# Fitting an antibody to ribosome-binding factor A

How does an antibody grip a surface where acidic side chains, exposed backbone and greasy patches lie side by side? Each asks for different chemistry, and any polar group that gets buried needs a partner to replace the water it loses. That was the problem posed by this site on ribosome-binding factor A from Candidatus Stercoripulliclostridium.

The target sequence: MKIERVNSEIRKELMELITLEVKDPRVHDCEMLSIMRAETTGDLKYCKVYVSVMGSPDPAGVISGLNAASGYLRNELFARLKIRAVPELIFVLDDSIEYGLKIDRILKELNKDEKK

The starting antibody variable domains: VH: EVQLQESGPSLVKPSQTLSLTCSVTGDSVTSRSWSWIRKFPGNKLEYMGYIAKDGSARYHPSLKSRISITRDTSKNQYYLQLNSVTTEDTATYYCARSGSSYWGQGTSVTVSS VL: DIVLTQSPATLSVTPGDSVSLSCRASQSVYIFLHWYQQKSHESPRLLIKYAAVRASGIPSRFSGSGSGTDFTLSINSVETEDFGMYFCQQAFTFPATFGGGTKLEIK

All structures and binding effects here were predicted by computation, and none was measured. Numbering runs sequentially along each chain, without an antibody numbering scheme. Each step mutated the best design so far, the incumbent, and was judged against it.

## 1. Heavy-chain R97G and S100G

We begin in the third heavy-chain loop, where Arg97 formed a salt bridge with target Glu31 and Ser100 grazed the same residue. Replacing both with glycine was predicted to be neutral, and the incumbent stayed. Neither glycine held a steady contact, and heavy-chain Lys53 lost its hydrogen bond to target His28. Perhaps the salt bridge barely repaid the cost of shedding water.

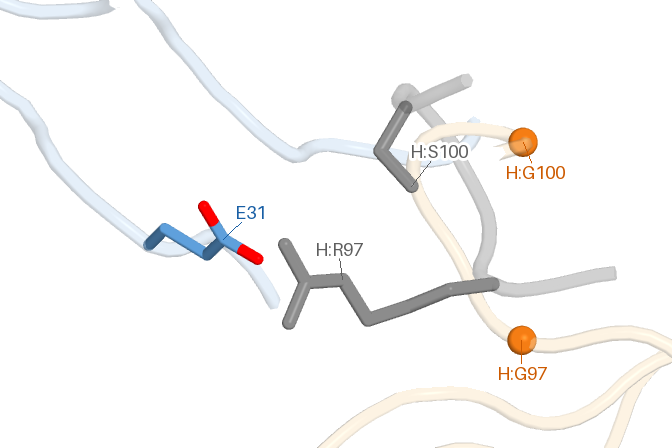
Heavy-chain R97G and S100G beside Glu31, with old side chains in gray, new ones in orange and target residues in blue. Dashes in these pictures mark polar contacts in a single prediction; only those that persist from model to model count as bonds in the text.

## 2. Heavy-chain R97Q and light-chain F32W

Heavy-chain Arg97 again began paired with target Glu31, while light-chain Phe32 lay against target Pro59 and Leu93. Computed binding went down sharply, and no reliable pose emerged. Since Arg97 had seemed dispensable, suspicion fell on the bulky tryptophan, though it was never tested alone.

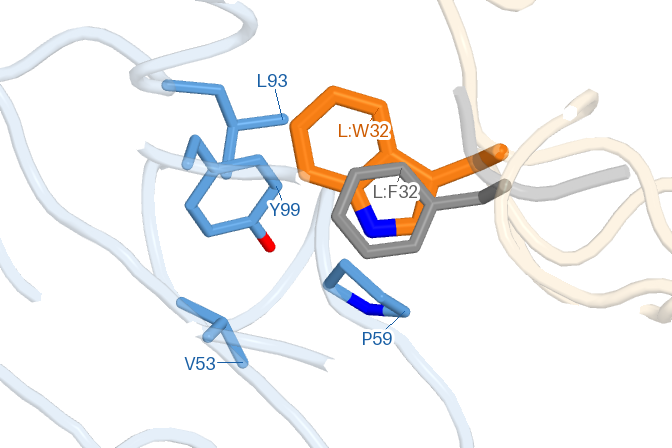
Light-chain F32W laid onto the earlier design's pose, near target Val53, Pro59, Leu93 and Tyr99.

## 3. Heavy-chain Y50D and light-chain F92M

Heavy-chain Tyr50 rested on target Pro57. Light-chain Phe92 covered target Ala60 and Leu93 and made a backbone-to-backbone hydrogen bond with Ala60. The calculation disfavored this pair. Both replacements kept those contacts, but light-chain Ile31 and Lys49 lost target Tyr99 and Leu107, respectively. An aspartate may have been unwelcome on this acidic surface, or methionine a poorer cover than a ring.

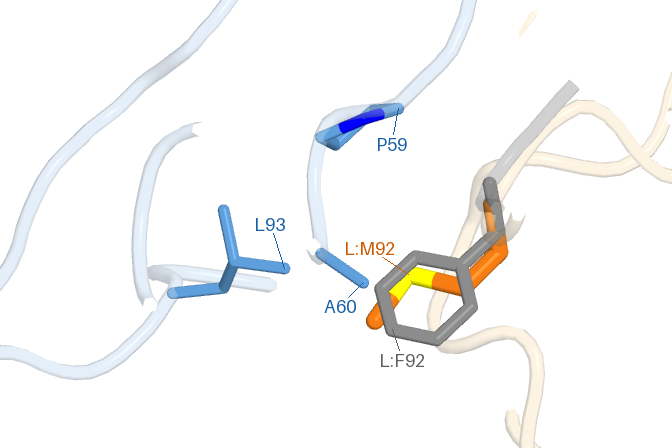
Light-chain F92M with target Pro59, Ala60 and Leu93.

## 4. Heavy-chain V29I and light-chain F32Y

Heavy-chain Val29 had no steady target contact, and light-chain Phe32 sat on target Pro59 and Leu93. Predicted binding was about the same, so neither mutation was kept. Ile29 stayed off the target, while Tyr32 retained the packing and hydrogen-bonded to the backbone of target Val53. The pose also shifted, loosening contacts with target Ile103 and Leu107, which may have offset the new bond.

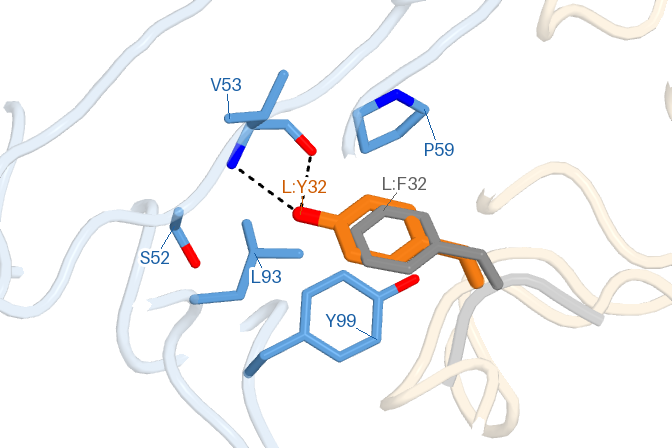
Light-chain F32Y among target Ser52, Val53, Pro59, Leu93 and Tyr99.

## 5. Light-chain Y50L and F94L

Here both mutations removed light-chain rings. Tyr50 hydrogen-bonded to the backbone of target Gly55 and leaned on the helix carrying Ile103 and Leu107. Phe94 lay against target Asp58 and bonded to it through its own backbone. The result was a large predicted loss, with no trustworthy pose. Leucine probably could not replace the broad ring faces or the tyrosine hydroxyl, but the blame could not be divided.

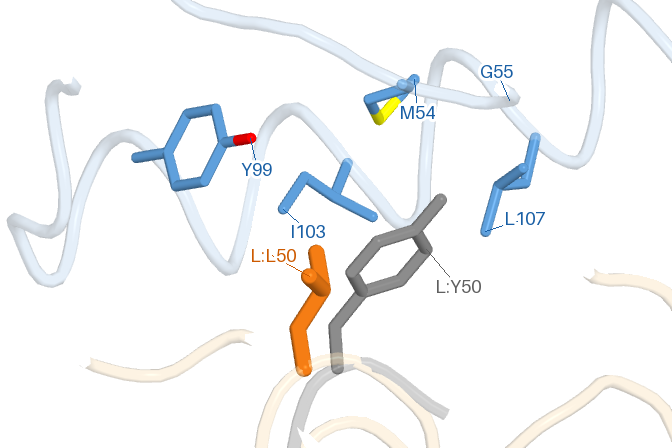
Light-chain Y50L laid onto the earlier design's pose, near target Met54, Gly55, Ile103 and Leu107.

## 6. Heavy-chain S98P and light-chain Y50V

Heavy-chain Ser98 brushed target Gly55 and Pro57, and light-chain Tyr50 spanned target Gly55, Ile103 and Leu107. Predicted binding was weaker. Pro98 made no steady contact, and Val50 only grazed target Gly100. Light-chain Lys49 traded target Leu107 for a salt bridge with Asp104. As in step 5, a smaller aliphatic residue seemed a poor substitute for Tyr50, although the proline may have contributed.

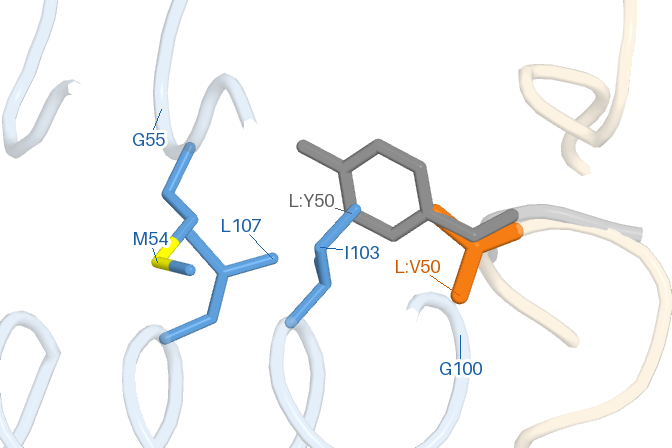
Light-chain Y50V with target Met54, Gly55, Gly100, Ile103 and Leu107.

## 7. Heavy-chain R32K and light-chain F32Y

Heavy-chain Arg32 leaned on target Glu31, and light-chain Phe32 on target Pro59 and Leu93. This pair gave a predicted gain and became the incumbent. Lys32 stayed on Glu31, and Tyr32 added its hydrogen bond to the target Val53 backbone, although light-chain Tyr30 and Tyr50 slipped off target Asp95 and Ile103, respectively. Satisfying exposed backbone plausibly helped, yet F32Y had brought no gain in step 4, so the credit belonged to the pair.

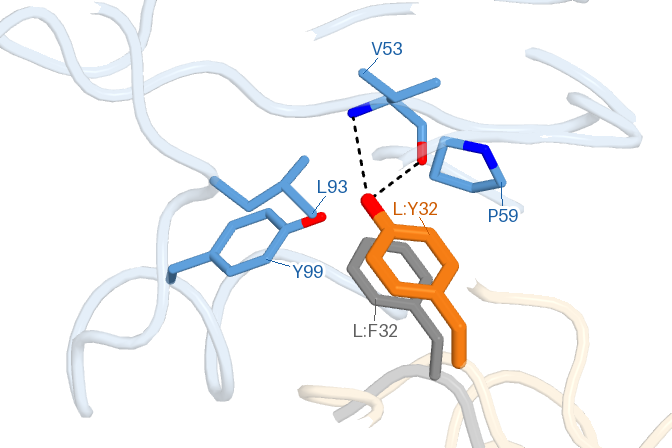
Light-chain F32Y with target Val53, Pro59, Leu93 and Tyr99.

## 8. Heavy-chain A52K and light-chain A91L

Both alanines were marginal contacts, heavy-chain Ala52 near target Asp29 and light-chain Ala91 near target Ser56 and Pro59. Enlarging them was predicted to be strongly deleterious. Lys52 bridged to Asp29 and bonded to the target His28 backbone, while Leu91 reached target Met54 and Gly55. But the pose moved, and heavy-chain Lys32, Tyr50 and Lys53 lost their holds on target Glu31, Pro57 and Cys30, respectively. The added bulk probably displaced a better fit.

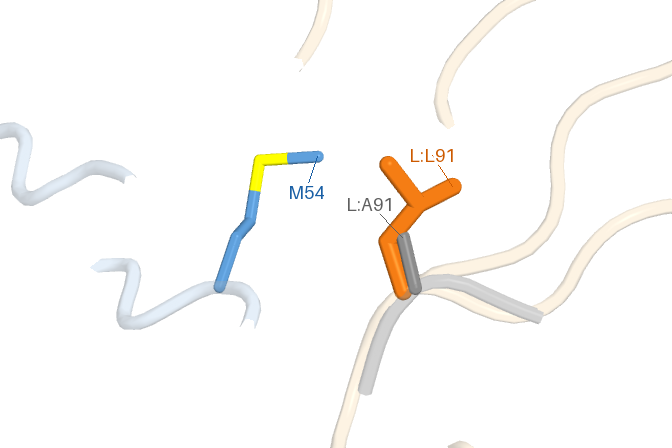
Light-chain A91L beside target Met54, with the old binder laid onto the new pose.

## 9. Heavy-chain Y50N and light-chain F94Y

Heavy-chain Tyr50 covered target Pro57, and light-chain Phe94 held target Asp58. Computed binding barely moved, and the incumbent stood. Asn50 only skimmed target Asp29 and Pro57. Tyr94 lost the backbone hydrogen bond but lay across both Pro57 and Asp58, perhaps taking over some of the heavy chain's packing.

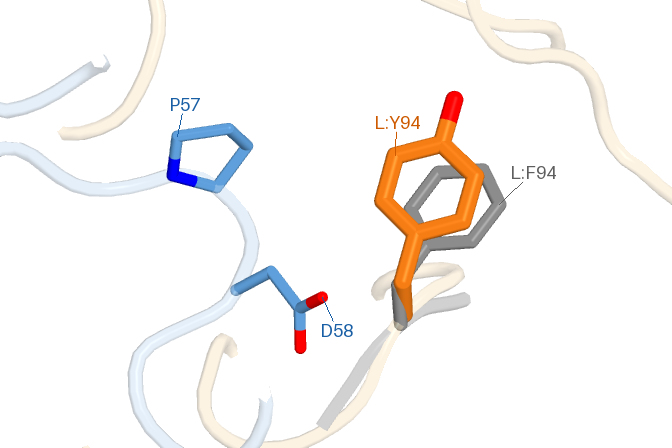
Light-chain F94Y with target Pro57 and Asp58.

## 10. Heavy-chain R58P and light-chain T93D

Heavy-chain Arg58 formed a salt bridge with target Asp58, while light-chain Thr93 lightly touched target Asp58 and Ala60. Computed binding went down. Pro58 lost the bridge, Asp93 settled on Ala60 with its charge near Asp58, and heavy-chain Lys32 left target Glu31. Removing a positive partner while adding a negative neighbor likely made the electrostatics unfavorable.

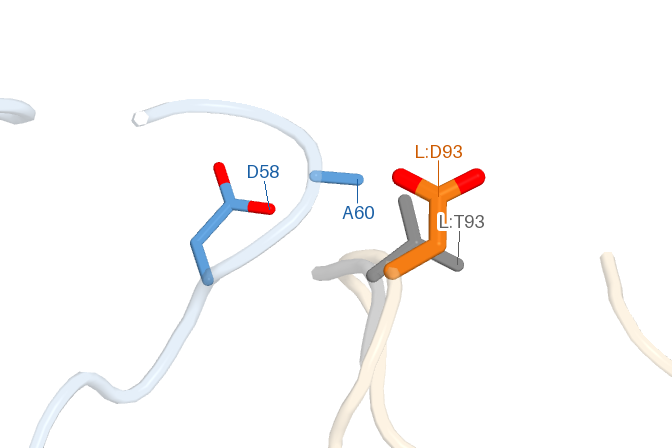
Light-chain T93D near target Asp58 and Ala60.

## 11. Light-chain F92R and T93R

Now came positive charge, replacing light-chain Phe92, on target Ala60 and Leu93, and Thr93, at the edge of target Asp58 and Ala60. The calculation disfavored it. Arg92 kept the backbone bond but lost the ring's packing, and Arg93 touched Ala60 without bridging to Asp58. Despite small contact gains elsewhere, the exchange apparently gave up hydrophobic cover for unpaired charge.

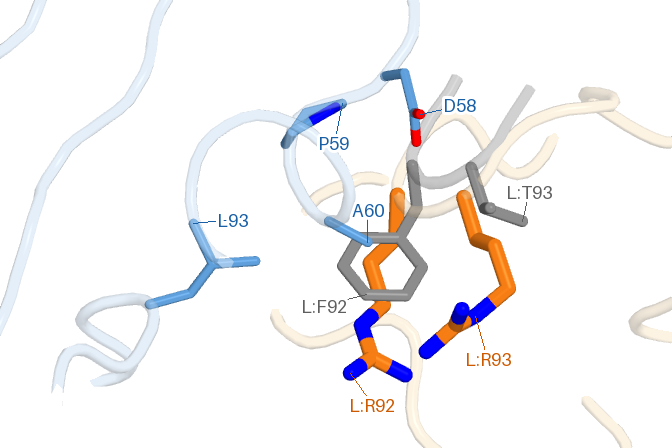
Light-chain F92R and T93R with target Asp58, Pro59, Ala60 and Leu93.

## 12. Heavy-chain K53Q and light-chain S56Y

Heavy-chain Lys53 hydrogen-bonded to the backbone of target His28 and Cys30, and light-chain Ser56 had no steady partner. The mutations were predicted to be neutral and were not kept. Gln53 gave up those bonds, while Tyr56 reached target Glu114 and Lys115. Either the changes canceled or these peripheral contacts mattered little.

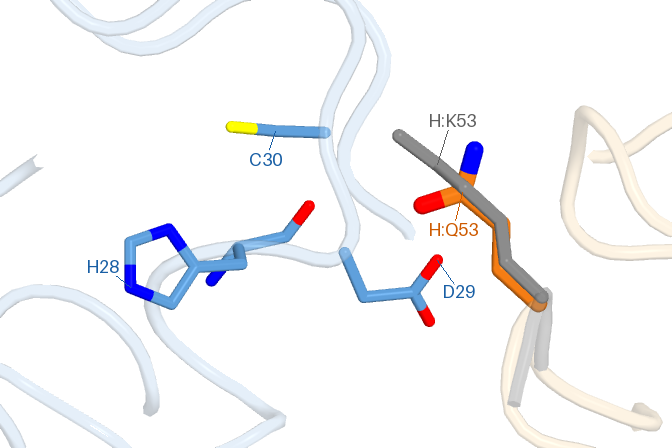
Heavy-chain K53Q beside target His28, Asp29 and Cys30.

## 13. Light-chain I31W and V53K

Both light-chain residues faced the target helix, Ile31 at Tyr99 and Ile103, and Val53 at Leu107. There was no clear predicted gain or loss, and the incumbent remained. Trp31 extended its reach to target Asp95 and Gly100, and Lys53 still touched Leu107. A charge beside that leucine may have offset the broader packing.

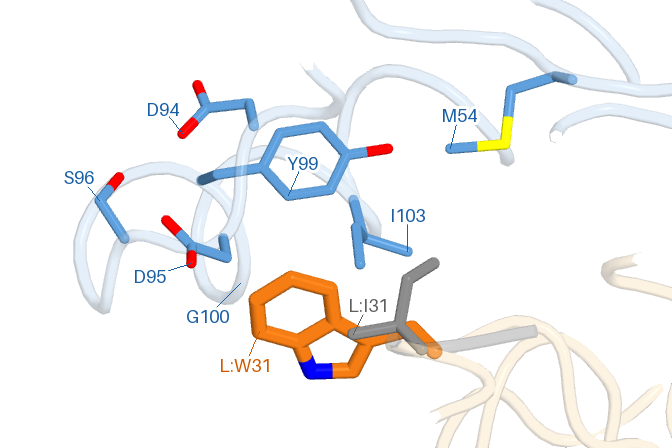
Light-chain I31W with target Asp95, Tyr99, Gly100 and Ile103.

## 14. Heavy-chain G99P and light-chain F92Y

Heavy-chain Gly99 made no steady contact, and light-chain Phe92 covered target Ala60 and Leu93. Predicted binding was essentially unchanged, so both mutations were set aside. Pro99 reached target Gly55, and Tyr92 reproduced the old contacts, suggesting that the site tolerated a hydroxyl on the ring.

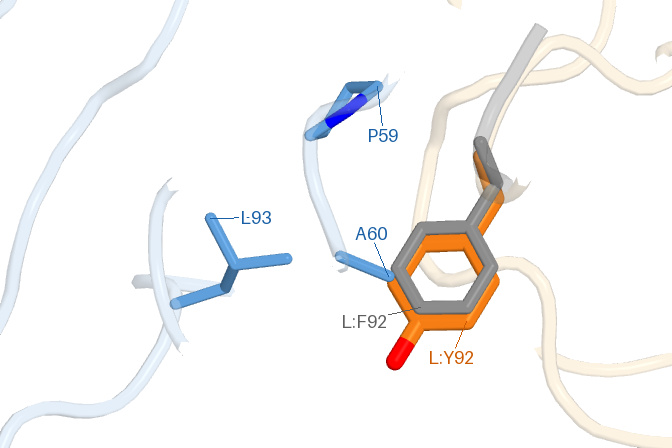
Light-chain F92Y with target Pro59, Ala60 and Leu93.

## 15. Light-chain Y32F and F92Y

This step moved a hydroxyl between light-chain rings that shared target Leu93. Tyr32 also held target Pro59 and the Val53 backbone, and Phe92 held Ala60. The swap was predicted to be neutral and was not adopted. Both rings kept their packing, but the bond to Val53 disappeared, so that bond seemed dispensable in this setting.

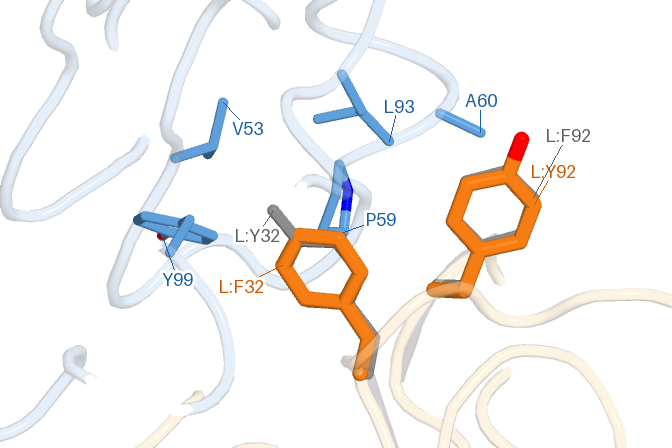
Light-chain Y32F and F92Y around target Val53, Pro59, Ala60 and Leu93.

## 16. Heavy-chain S98H and light-chain T93S

Heavy-chain Ser98 had no steady contact in the incumbent, and light-chain Thr93 grazed target Asp58 and Ala60. Computed binding went up, and both mutations were carried forward. His98 packed against target Ser56 and Pro57 and hydrogen-bonded to the Ser56 backbone, while Ser93 touched what threonine had. A polar ring reaching that loop was the likelier explanation, though neither mutation was isolated.

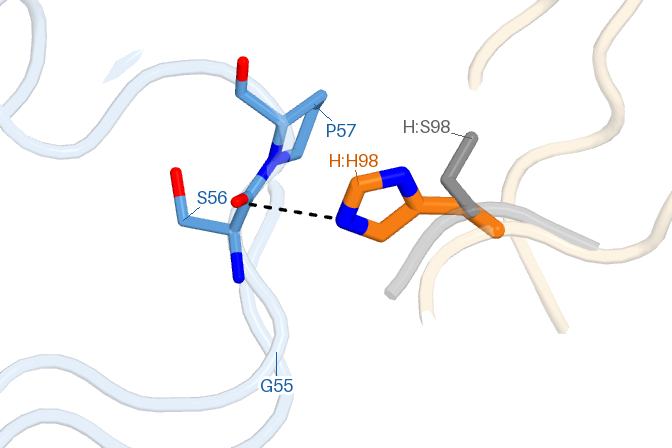
Heavy-chain S98H with target Gly55, Ser56 and Pro57.

## 17. Light-chain I31W and F92Y

Light-chain Ile31 lay on target Tyr99 and Ile103, and Phe92 on target Ala60 and Leu93. Together these mutations were predicted to be beneficial, giving a new incumbent. Trp31 added target Gly100, Tyr92 preserved the old contacts, and light-chain Tyr50 regained Ile103. Glycine leaves room on a helix for a flat ring, which may explain the gain. Each mutation had appeared earlier in neutral pairs, so context apparently mattered.

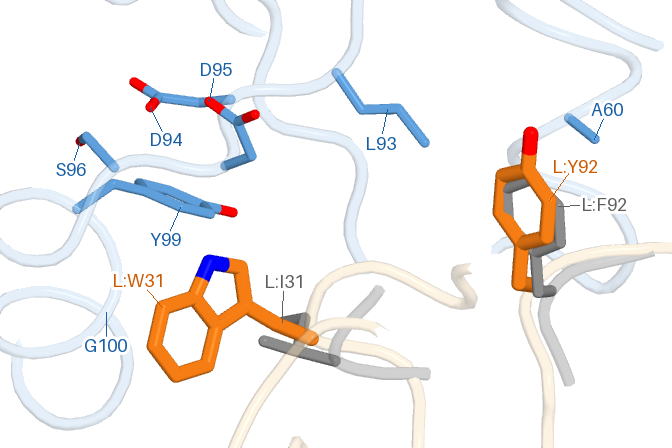
Light-chain I31W and F92Y with target Ala60, Leu93, Tyr99 and Gly100.

## 18. Light-chain Y32F and S93T

Light-chain Tyr32 bonded to the target Val53 backbone and packed against Pro59 and Leu93, while Ser93 skimmed target Asp58 and Ala60. Predicted binding was much weaker. Phe32 lost the hydrogen bond, Thr93 touched the same residues as serine, and light-chain Trp31 lost target Gly100. The hydroxyl may have helped position the neighboring tryptophan, but after the neutral step 15, these contacts did not fully explain so large a drop.

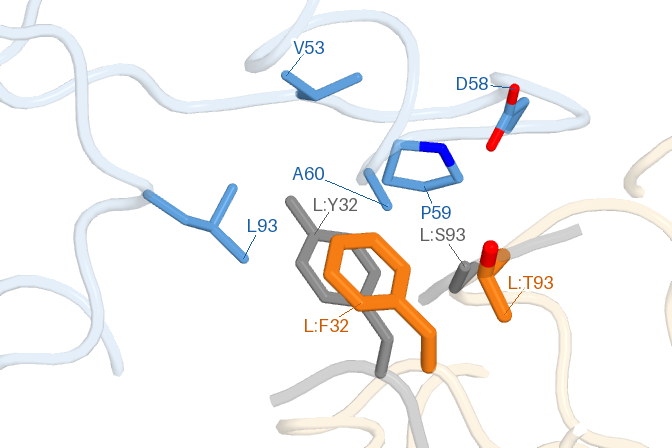
Light-chain Y32F and S93T with target Val53, Asp58, Pro59, Ala60 and Leu93.

## What the target asked for

The best design came from step 17: VH: EVQLQESGPSLVKPSQTLSLTCSVTGDSVTSKSWSWIRKFPGNKLEYMGYIAKDGSARYHPSLKSRISITRDTSKNQYYLQLNSVTTEDTATYYCARHGSSYWGQGTSVTVSS VL: DIVLTQSPATLSVTPGDSVSLSCRASQSVYWYLHWYQQKSHESPRLLIKYAAVRASGIPSRFSGSGSGTDFTLSINSVETEDFGMYFCQQAYSFPATFGGGTKLEIK

It carried heavy-chain R32K and S98H with light-chain I31W, F32Y, F92Y and T93S. Its predicted binding was far stronger than that of the start, and its interface was modeled with confidence.

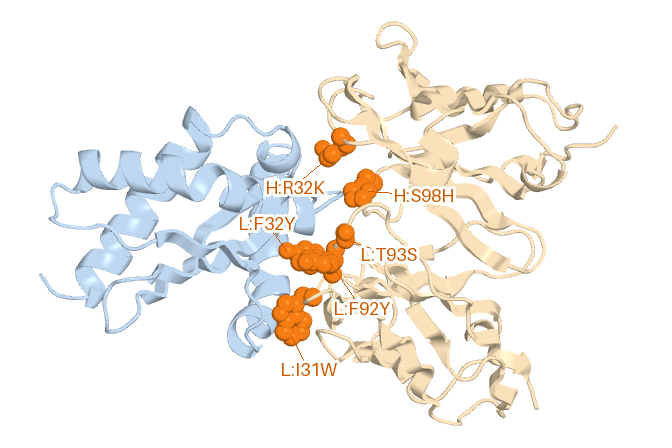
The final complex, with the target in pale blue, the binder in pale orange and the mutated side chains as orange spheres.

The predictions favored an interface carried largely by light-chain aromatics. Tyr50 and Trp31 covered the target helix from Tyr99 to Leu107, while Tyr32 and a tyrosine or phenylalanine at 92 enclosed target Pro59, Ala60 and Leu93. A ring at light-chain 94 lay against target Asp58, with a small, uncharged residue preferred at 93.

Around the target loop, the favored design combined packing with polar partners. Light-chain Tyr32 and Tyr50 bonded to the backbone of target Val53 and Gly55, heavy-chain His98 rested on Pro57, and heavy-chain Arg58 paired with Asp58. Heavy-chain Lys32 touched target Glu31 and bridged to Glu114.

The calculation disfavored designs that shrank light-chain Tyr50, removed the ring at light-chain 92, put tryptophan at light-chain 32, enlarged heavy-chain Ala52 and light-chain Ala91 together, or placed acid beside target Asp58. Because mutations always came in pairs, these preferences remained inferences, and new contacts alone did not guarantee a predicted gain.